Designing a minibinder against a DUF2922 domain-containing protein

This site on a DUF2922 domain-containing protein from Companilactobacillus posed a mixed chemical problem. Hydrophobic side chains from a helix, strands and loops lay among lysines and exposed backbone groups, so a binder had to cover greasy surface without leaving polar atoms unpaired. All structures and binding outcomes here were predicted from modelled interfaces, and none was measured.

Target sequence: MKKLQLTFNTADGKRHNLALNYIKEDLGADTTKSAMDKIIQSEIFQKEGLKLFAEVVGAKYIDRQEFPVFSPNIKNS

Starting minibinder, 83 residues: DEGLRRMLRDINLDFDRFSPAARRVLRREFRRIGGKRPAELSLEEIRAIGRAFERTAKRERDERLFEEGMLVHPSLVLHYVAN

Predicted structure:
């Protein structure tokens, strides 16, 4: 399953990742960065006055594939 | 909740995977916006939905609800920009 992972810095410099199940075709950098900027500009999701979405770090698609080793049941992460 | 389920599927989210608290917030906000699809939402409406999750989660001290809001709001923003 393909997911879009967005990576932000928090206001205190820690990394915060979001994994979204976006079904659109692969987005370009400009569209993805524009969305991340708007998430930051919303100024929503703060803990004790600390913004969790303070700075864009990067974005990537993650495509997880599973290859069965045993049948009938395969339990993978 | 059929209209709400459709709205969430447009951004690839499953209503049944949300907590009961999140489902209540979603029902209230979906009613308030008049049952709009994600493509019909303004950025201000998207922001208001995000704030509803954050305000409720902080009032109830519900960390799961806070995290669910951080799934819903960014998904709506991404949909807004991509469309």
């Amino acid at each position: 399953m393909k997911k879009l992972q967005l990576t932000f810095n928090t206001a205190d410099g820690k990394r915060h990742n979001l994994a979204l199940n976006y079904i659109k075709e692969d987005l370009g950098a400009d569209t993805t960065k524009s969305a991340m900027d708007k998430i930051i500009q919303s100024e929503i999701f703060q803990k004790e006055g600390l913004k969790l979405f303070a700075e864009v770090v990067g974005a990537k698609y993650i495509d997880r594939q599973e290859f069965p080793v045993f049948s009938p049941n395969i339990k993978n992460s | 909740d059929e209209g709400l389920r459709r709205m969430l599927r447009d951004i690839n989210l499953d209503f049944d995977r949300f907590s009961p608290a999140a489902r209540r917030v979603l029902r209230r906000e979906f009613r308030r916006i008049g049952g709009k699809r994600p493509a019909e939402l303004s950025l201000e409406e998207i922001r208001a939905i995000g704030r509803a999750f954050e305000r409720t989660a902080k009032r109830e001290r519900d960390e799961r609800l806070f995290e669910e809001g951080m799934l819903v709001h960014p998904s709506l923003v991404l949909h807004y920009v991509a469309n």

In the starting model, binder helix 3 lay against the target loop around I44 and F45, while helix 4 ran from that loop across the target's strands and helix. Each step was made on the best design so far, called the reference, and compared with it.

Step 1 was E54N in binder helix 3. E54 had rested against target I44 and F45 and hydrogen-bonded to the backbone of F45 and Q46. The predicted effect was reduced target engagement, and the change was dropped. N54 made only a hydrogen bond to the target's I44 backbone, and binder K58 lost its bond to target Q46. The shorter, neutral side chain probably could not reproduce glutamate's hold on this loop.

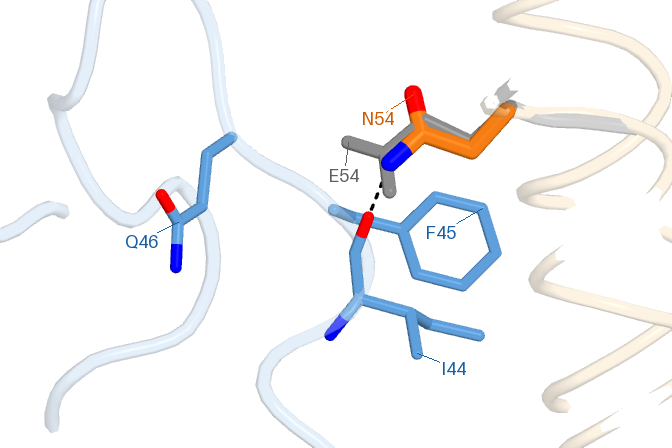
E54N beside target I44, F45 and Q46, with the old side chain gray, the new one orange and target residues blue. These views use one predicted model apiece and draw its polar contacts as dashes; the description keeps to bonds found in a majority of the models.

Step 2 combined N12D in a binder loop with F53L in helix 3. N12 had touched target I23, while binder F53 had no lasting contact. The resulting complex was predicted to be tighter, and this design became the reference. D12 lay against target N21 and Y22 and hydrogen-bonded to the I23 backbone, while binder L53 still had no steady partner. Binder R47 and H73 also gained hydrogen bonds to target S42. A carboxylate is a good acceptor for a backbone NH, which may explain the gain, but neither change was tested alone.

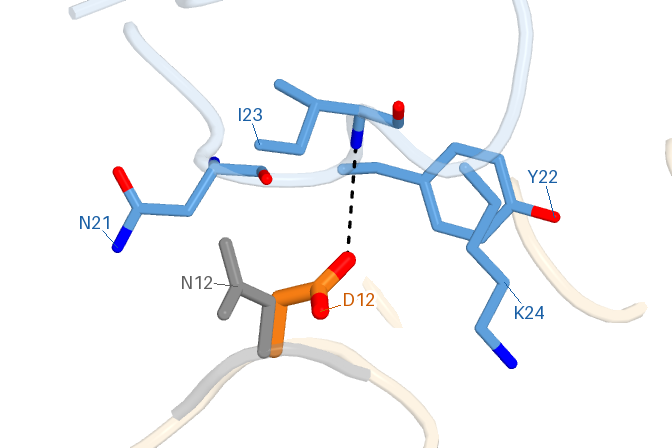
N12D with target N21, Y22, I23 and K24.

Step 3 was E54D, shortening the glutamate that bonded to the backbone of target F45 and Q46. Relative to the reference, it was predicted to bind worse and was not kept. D54 still touched target I44 and F45 but made no backbone hydrogen bonds. Since the charge was preserved, the likely problem was reach.

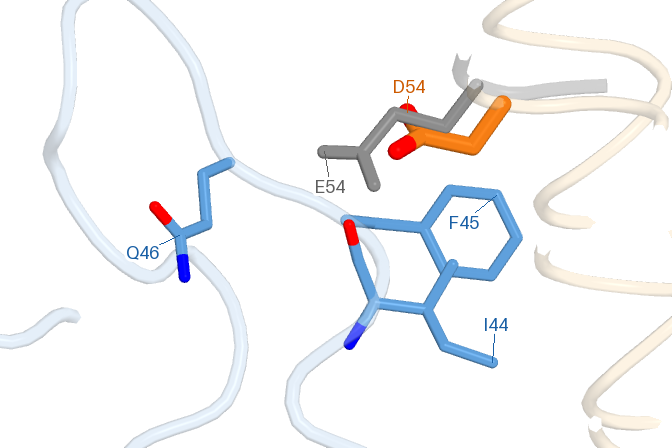
E54D with target I44, F45 and Q46.

Step 4 was V81A near the end of helix 4, where valine had nestled against target T31, S34, A35 and K38. With this change, predicted binding was essentially unchanged, and the reference stood. A81 reached only target A35, suggesting that valine's wider contact with this helix added little.

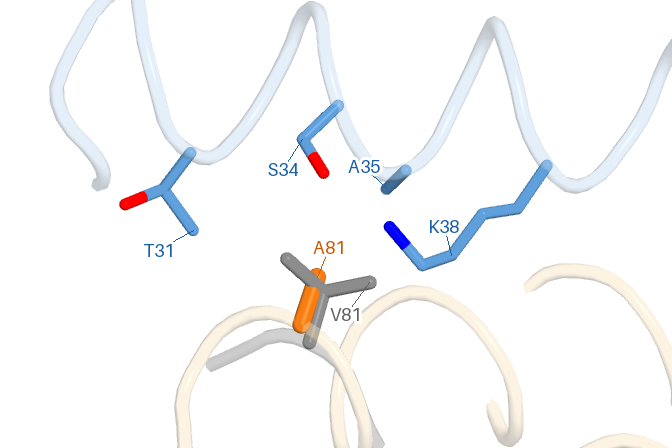
V81A with target T31, S34, A35 and K38.

Step 5 was P74G within helix 4, where proline had contacted target L18 and I39. Computed target engagement improved, and the change was carried into a new reference. G74 only grazed target L18, L20 and I39, but binder H73 now met target I39, and binder A82 met target L27. Proline lacks the backbone NH that a helix normally uses, so removing it may have relieved strain or let the helix settle closer.

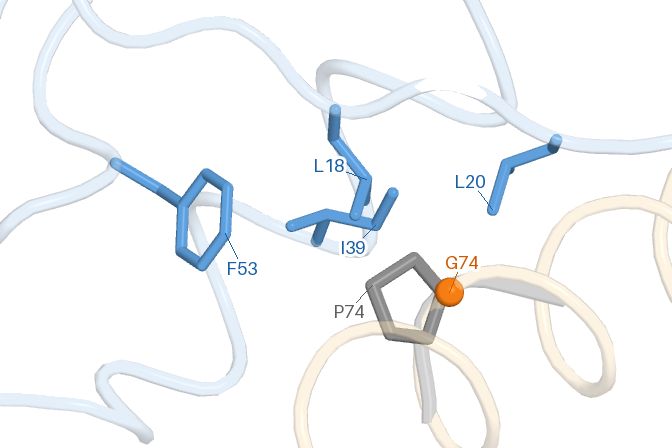
P74G with target L18, L20, I39 and F53.

Step 6 was G50S in helix 3, where glycine had only brushed target I44 and F45. The modelled complex was likely no different in strength from the reference, so glycine stayed. S50 made fuller contact with those residues, while binder H73 lost target I39. There seemed to be room for a small side chain, but no net reward.

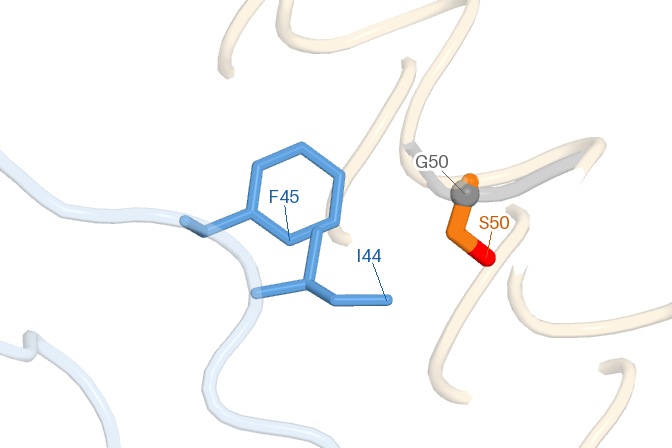
G50S with target I44 and F45.

Step 7 paired L13D in the binder loop with H73R in helix 4. L13 had skimmed target N21, and H73 had rested on target I39 and F45. Relative to the reference, the pair was expected to bind worse and was discarded. R73 added contact with target I44 and a hydrogen bond to S42, but D13 found no steady partner, and binder D12 lost its bonds to target N21 and I23. Adjacent carboxylates may have unsettled the loop, although the arginine could also have contributed.

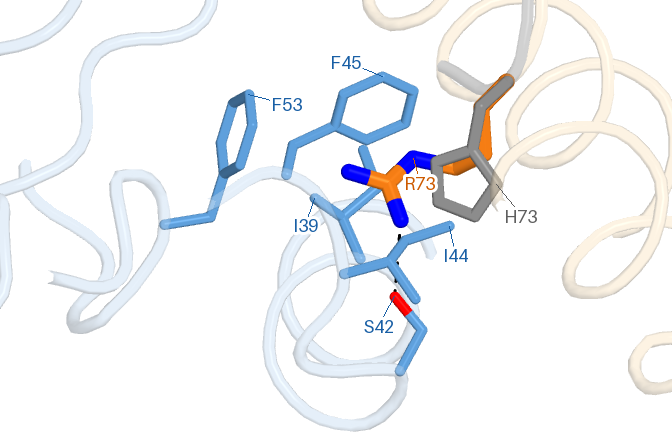
H73R with target I39, S42, I44, F45 and F53.

Step 8 combined E54V with H79N. E54 had bonded to the target's F45 and Q46 backbone, and H79 in helix 4 had leaned on target Y22. When these changes were introduced, predicted binding weakened, and neither was kept. V54 still touched target I44 and F45, but its side chain could not hydrogen-bond, and N79 no longer held target Y22. Either loss could have mattered.

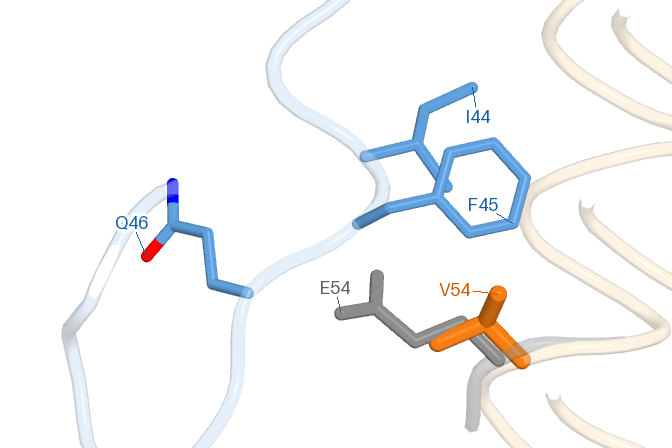
E54V with target I44, F45 and Q46.

Step 9 made R47L and G50K together in helix 3. R47 had bonded to the backbone of target K38 and lain along S42 and I44, while G50 sat at the margin of target I44 and F45. The predicted effect was a large drop in engagement, and the reference was retained. L47 touched only target S42. K50 contacted target I44 and F45 and bonded to the S42 backbone, but binder R51 lost target I44, and binder E54 lost its bond to target Q46. The lysine may have crowded the loop just as the arginine's anchor was removed, though their effects were not separated.

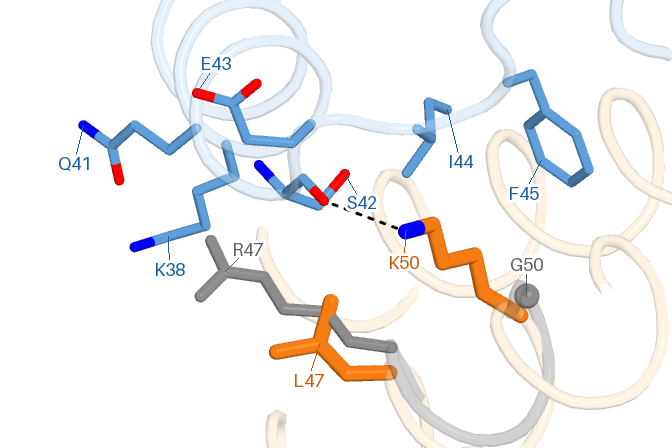
R47L and G50K with target K38, S42, I44 and F45.

Step 10 was E54I, placing a branched hydrocarbon where glutamate had touched target I44 and F45 and bonded to the loop backbone. The complex was predicted to be looser than the reference, and the change was set aside. I54 preserved the packing without the hydrogen bonds, and binder D12 and R47 also lost bonds to the target backbone. Hydrophobic contact alone apparently could not replace what glutamate supplied.

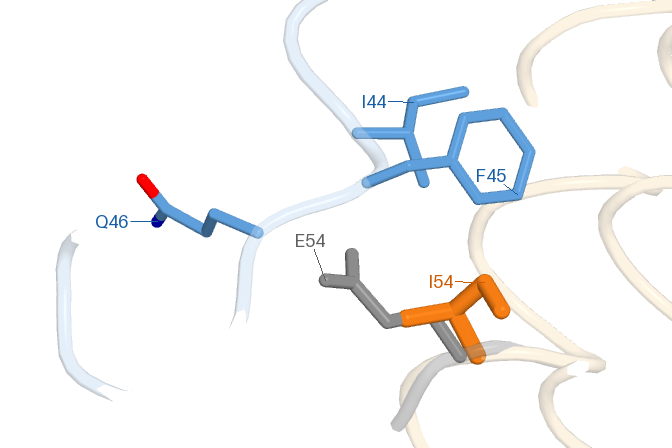
E54I with target I44, F45 and Q46.

Step 11 combined V77I in helix 4 with N83G at the binder's C-terminus. V77 had touched target A35 and I39, and N83 had hydrogen-bonded to target Y22. Relative to the reference, the pair was predicted to bind about the same and was not adopted. I77 extended to target K38, and G83 bonded to Y22 through its own backbone. Both replacements seemed able to do the original residues' jobs.

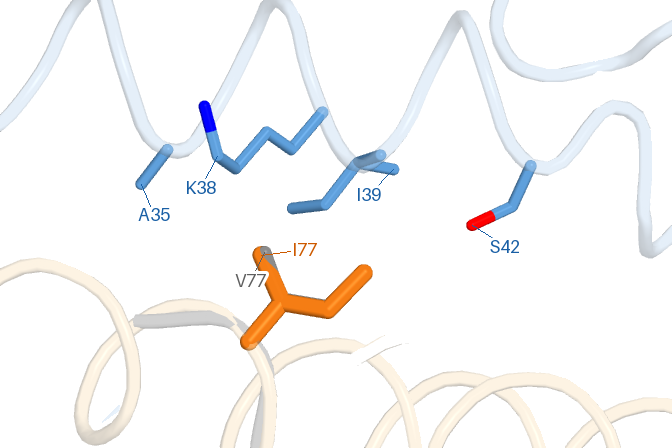
V77I with target A35, K38, I39 and S42.

Step 12 joined E54D with A82P. E54 had engaged the backbone of target F45 and Q46, and A82 at the end of helix 4 had contacted target Y22 and L27. With both introduced, computed binding weakened, and the reference stayed. D54 kept the bond to F45 but not to Q46. P82 traded its packing for a backbone hydrogen bond to target T31, and binder N83 lost its bond to Y22. Shorter reach and a distorted helix end were both plausible causes.

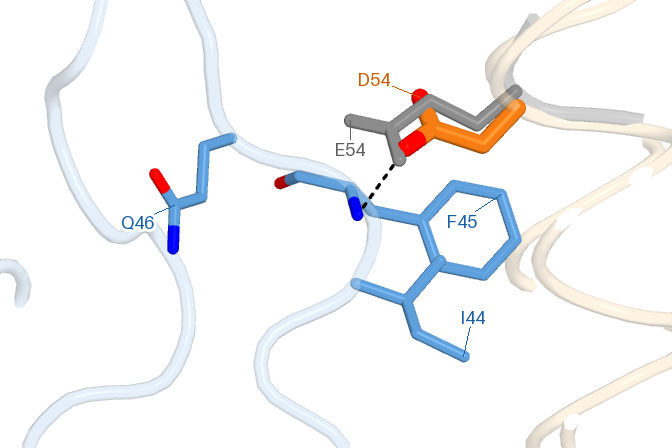
E54D near target I44, F45 and Q46.

Step 13 paired E54D with R51L in helix 3. R51 had lain against target I44, close to where E54 bonded to the loop backbone. Predicted engagement was comparable to the reference, which remained in place. L51 kept the I44 contact, and D54 touched target I44 and F45 without hydrogen bonds. Binder M70 gained target L52, and binder H73 gained target I44. Because E54D alone had fared worse on an earlier reference, leucine may have compensated through hydrophobic packing, but R51L was never tested alone.

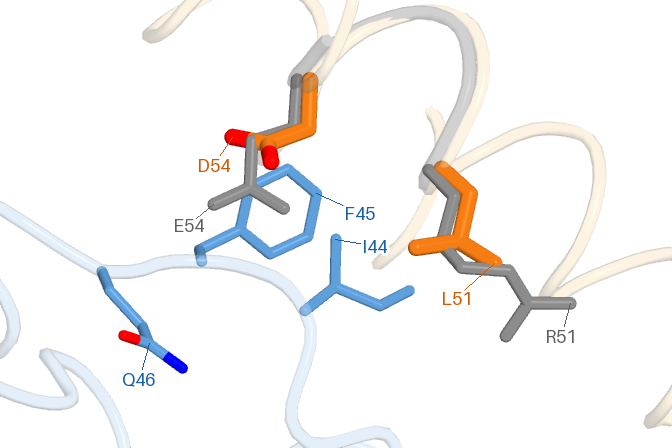
R51L and E54D with target I44, F45 and Q46.

Step 14 was M70A in helix 4, where methionine had reached target H16, F45 and F53. The complex was predicted to be about as tight as the reference, and methionine was retained. A70 lost target H16 but still met F45 and F53, so the far end of the methionine appeared dispensable.

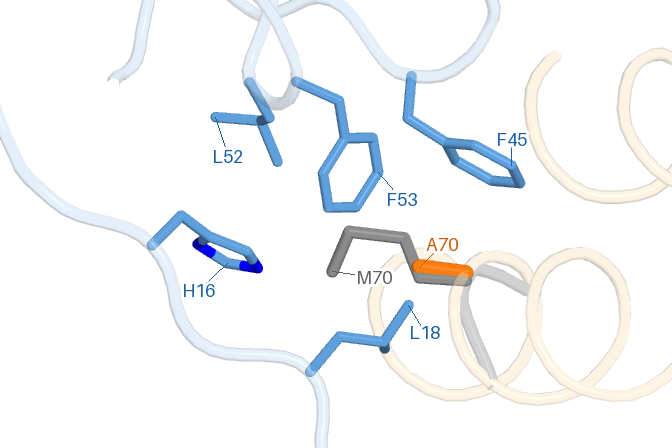
M70A with target H16, L18, F45, L52 and F53.

Step 15 introduced G74M and S75F in helix 4. G74 had lightly touched target L18, L20 and I39, and S75 had just reached target L20. Relative to the reference, the pair was predicted to bind far worse and was dropped. M74 pressed against target L18, L20, I39 and F53, and F75 against target L20, N21 and Y22. Meanwhile binder D12 lost its hold on target N21 and its bond to I23. The combined bulk probably displaced the binder loop, a cost that the added hydrophobic contact did not repay.

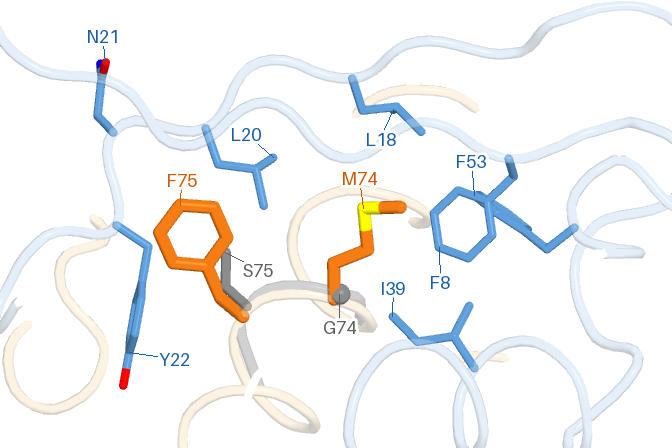
G74M and S75F with target L18, L20, N21, Y22, I39 and F53.

Step 16 was M70I, at the methionine that touched target H16, F45 and F53. When it was introduced, modelled binding was left essentially unchanged, and the reference stood. I70 exchanged target H16 for L18 and kept the phenylalanines. As with alanine, this patch seemed tolerant of nonpolar side chains of different shapes.

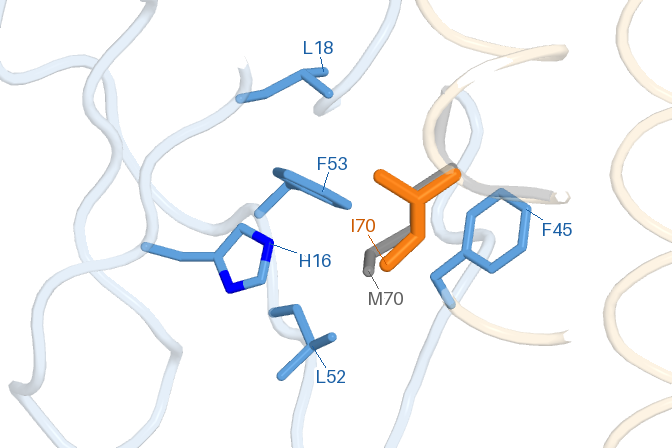
M70I with target H16, L18, F45, L52 and F53.

Step 17 combined E63R and F66L in helix 4. E63 had formed a salt bridge with target K47, and F66 had covered target F45, K47 and L52. The predicted effect on engagement was negligible, and the pair was not carried forward. R63 had no stable contact, and L66 touched only target F45, while binder M70 picked up target L52. An exposed salt bridge can be worth little in water, but the contacts did not fully explain this tolerance.

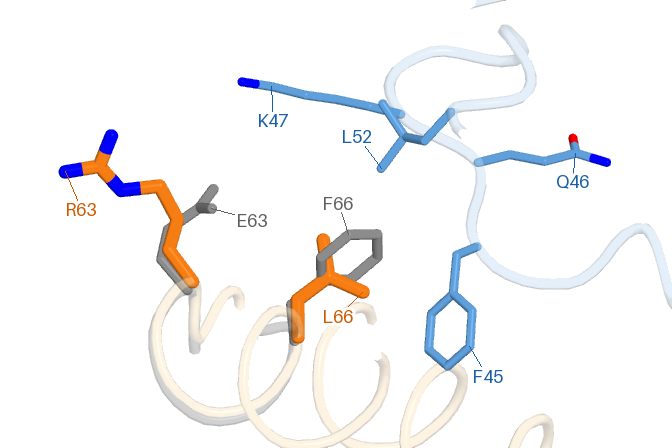
E63R and F66L with target F45, Q46, K47 and L52.

The best design was the reference established in step 5, carrying N12D, F53L and P74G. It was predicted to bind far better than the start, and its interface was modelled with confidence.

Final sequence: DEGLRRMLRDIDLDFDRFSPAARRVLRREFRRIGGKRPAELSLEEIRAIGRALERTAKRERDERLFEEGMLVHGSLVLHYVAN

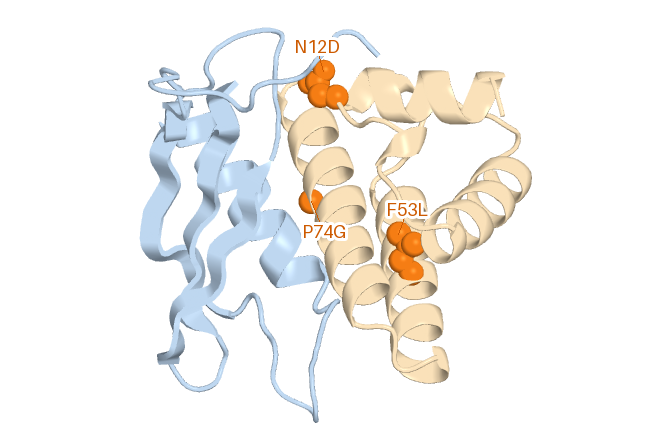
The whole final complex, with the target pale blue, the binder pale orange and side chains that differ from the start as orange spheres.

Overall, the predictions favored a binder that hydrogen-bonded to the target's exposed loop backbone on either side of a hydrophobic patch. At binder position 54 they favored glutamate, long enough to reach the backbone of target F45 and Q46. Shorter or nonpolar replacements fared worse, except for aspartate accompanied by R51L. At binder position 12, aspartate, introduced alongside F53L, engaged target N21 and I23, and its hydrogen bonds were lost in several designs with weaker predicted binding. The favored design also kept R47 beside the target helix and a small residue at position 50.

Between these anchors, binder M70, H73, V77, L78 and V81 covered the hydrophobic surface. Positions 70, 77 and 81 tolerated the other nonpolar residues tried, and the E63 salt bridge appeared optional. At position 74 the predictions favored glycine over proline. They argued most strongly against bulk at positions 74 and 75 together, and against lysine at 50 combined with leucine at 47, both of which made new contacts while disturbing the hydrogen bonds to the target's loops.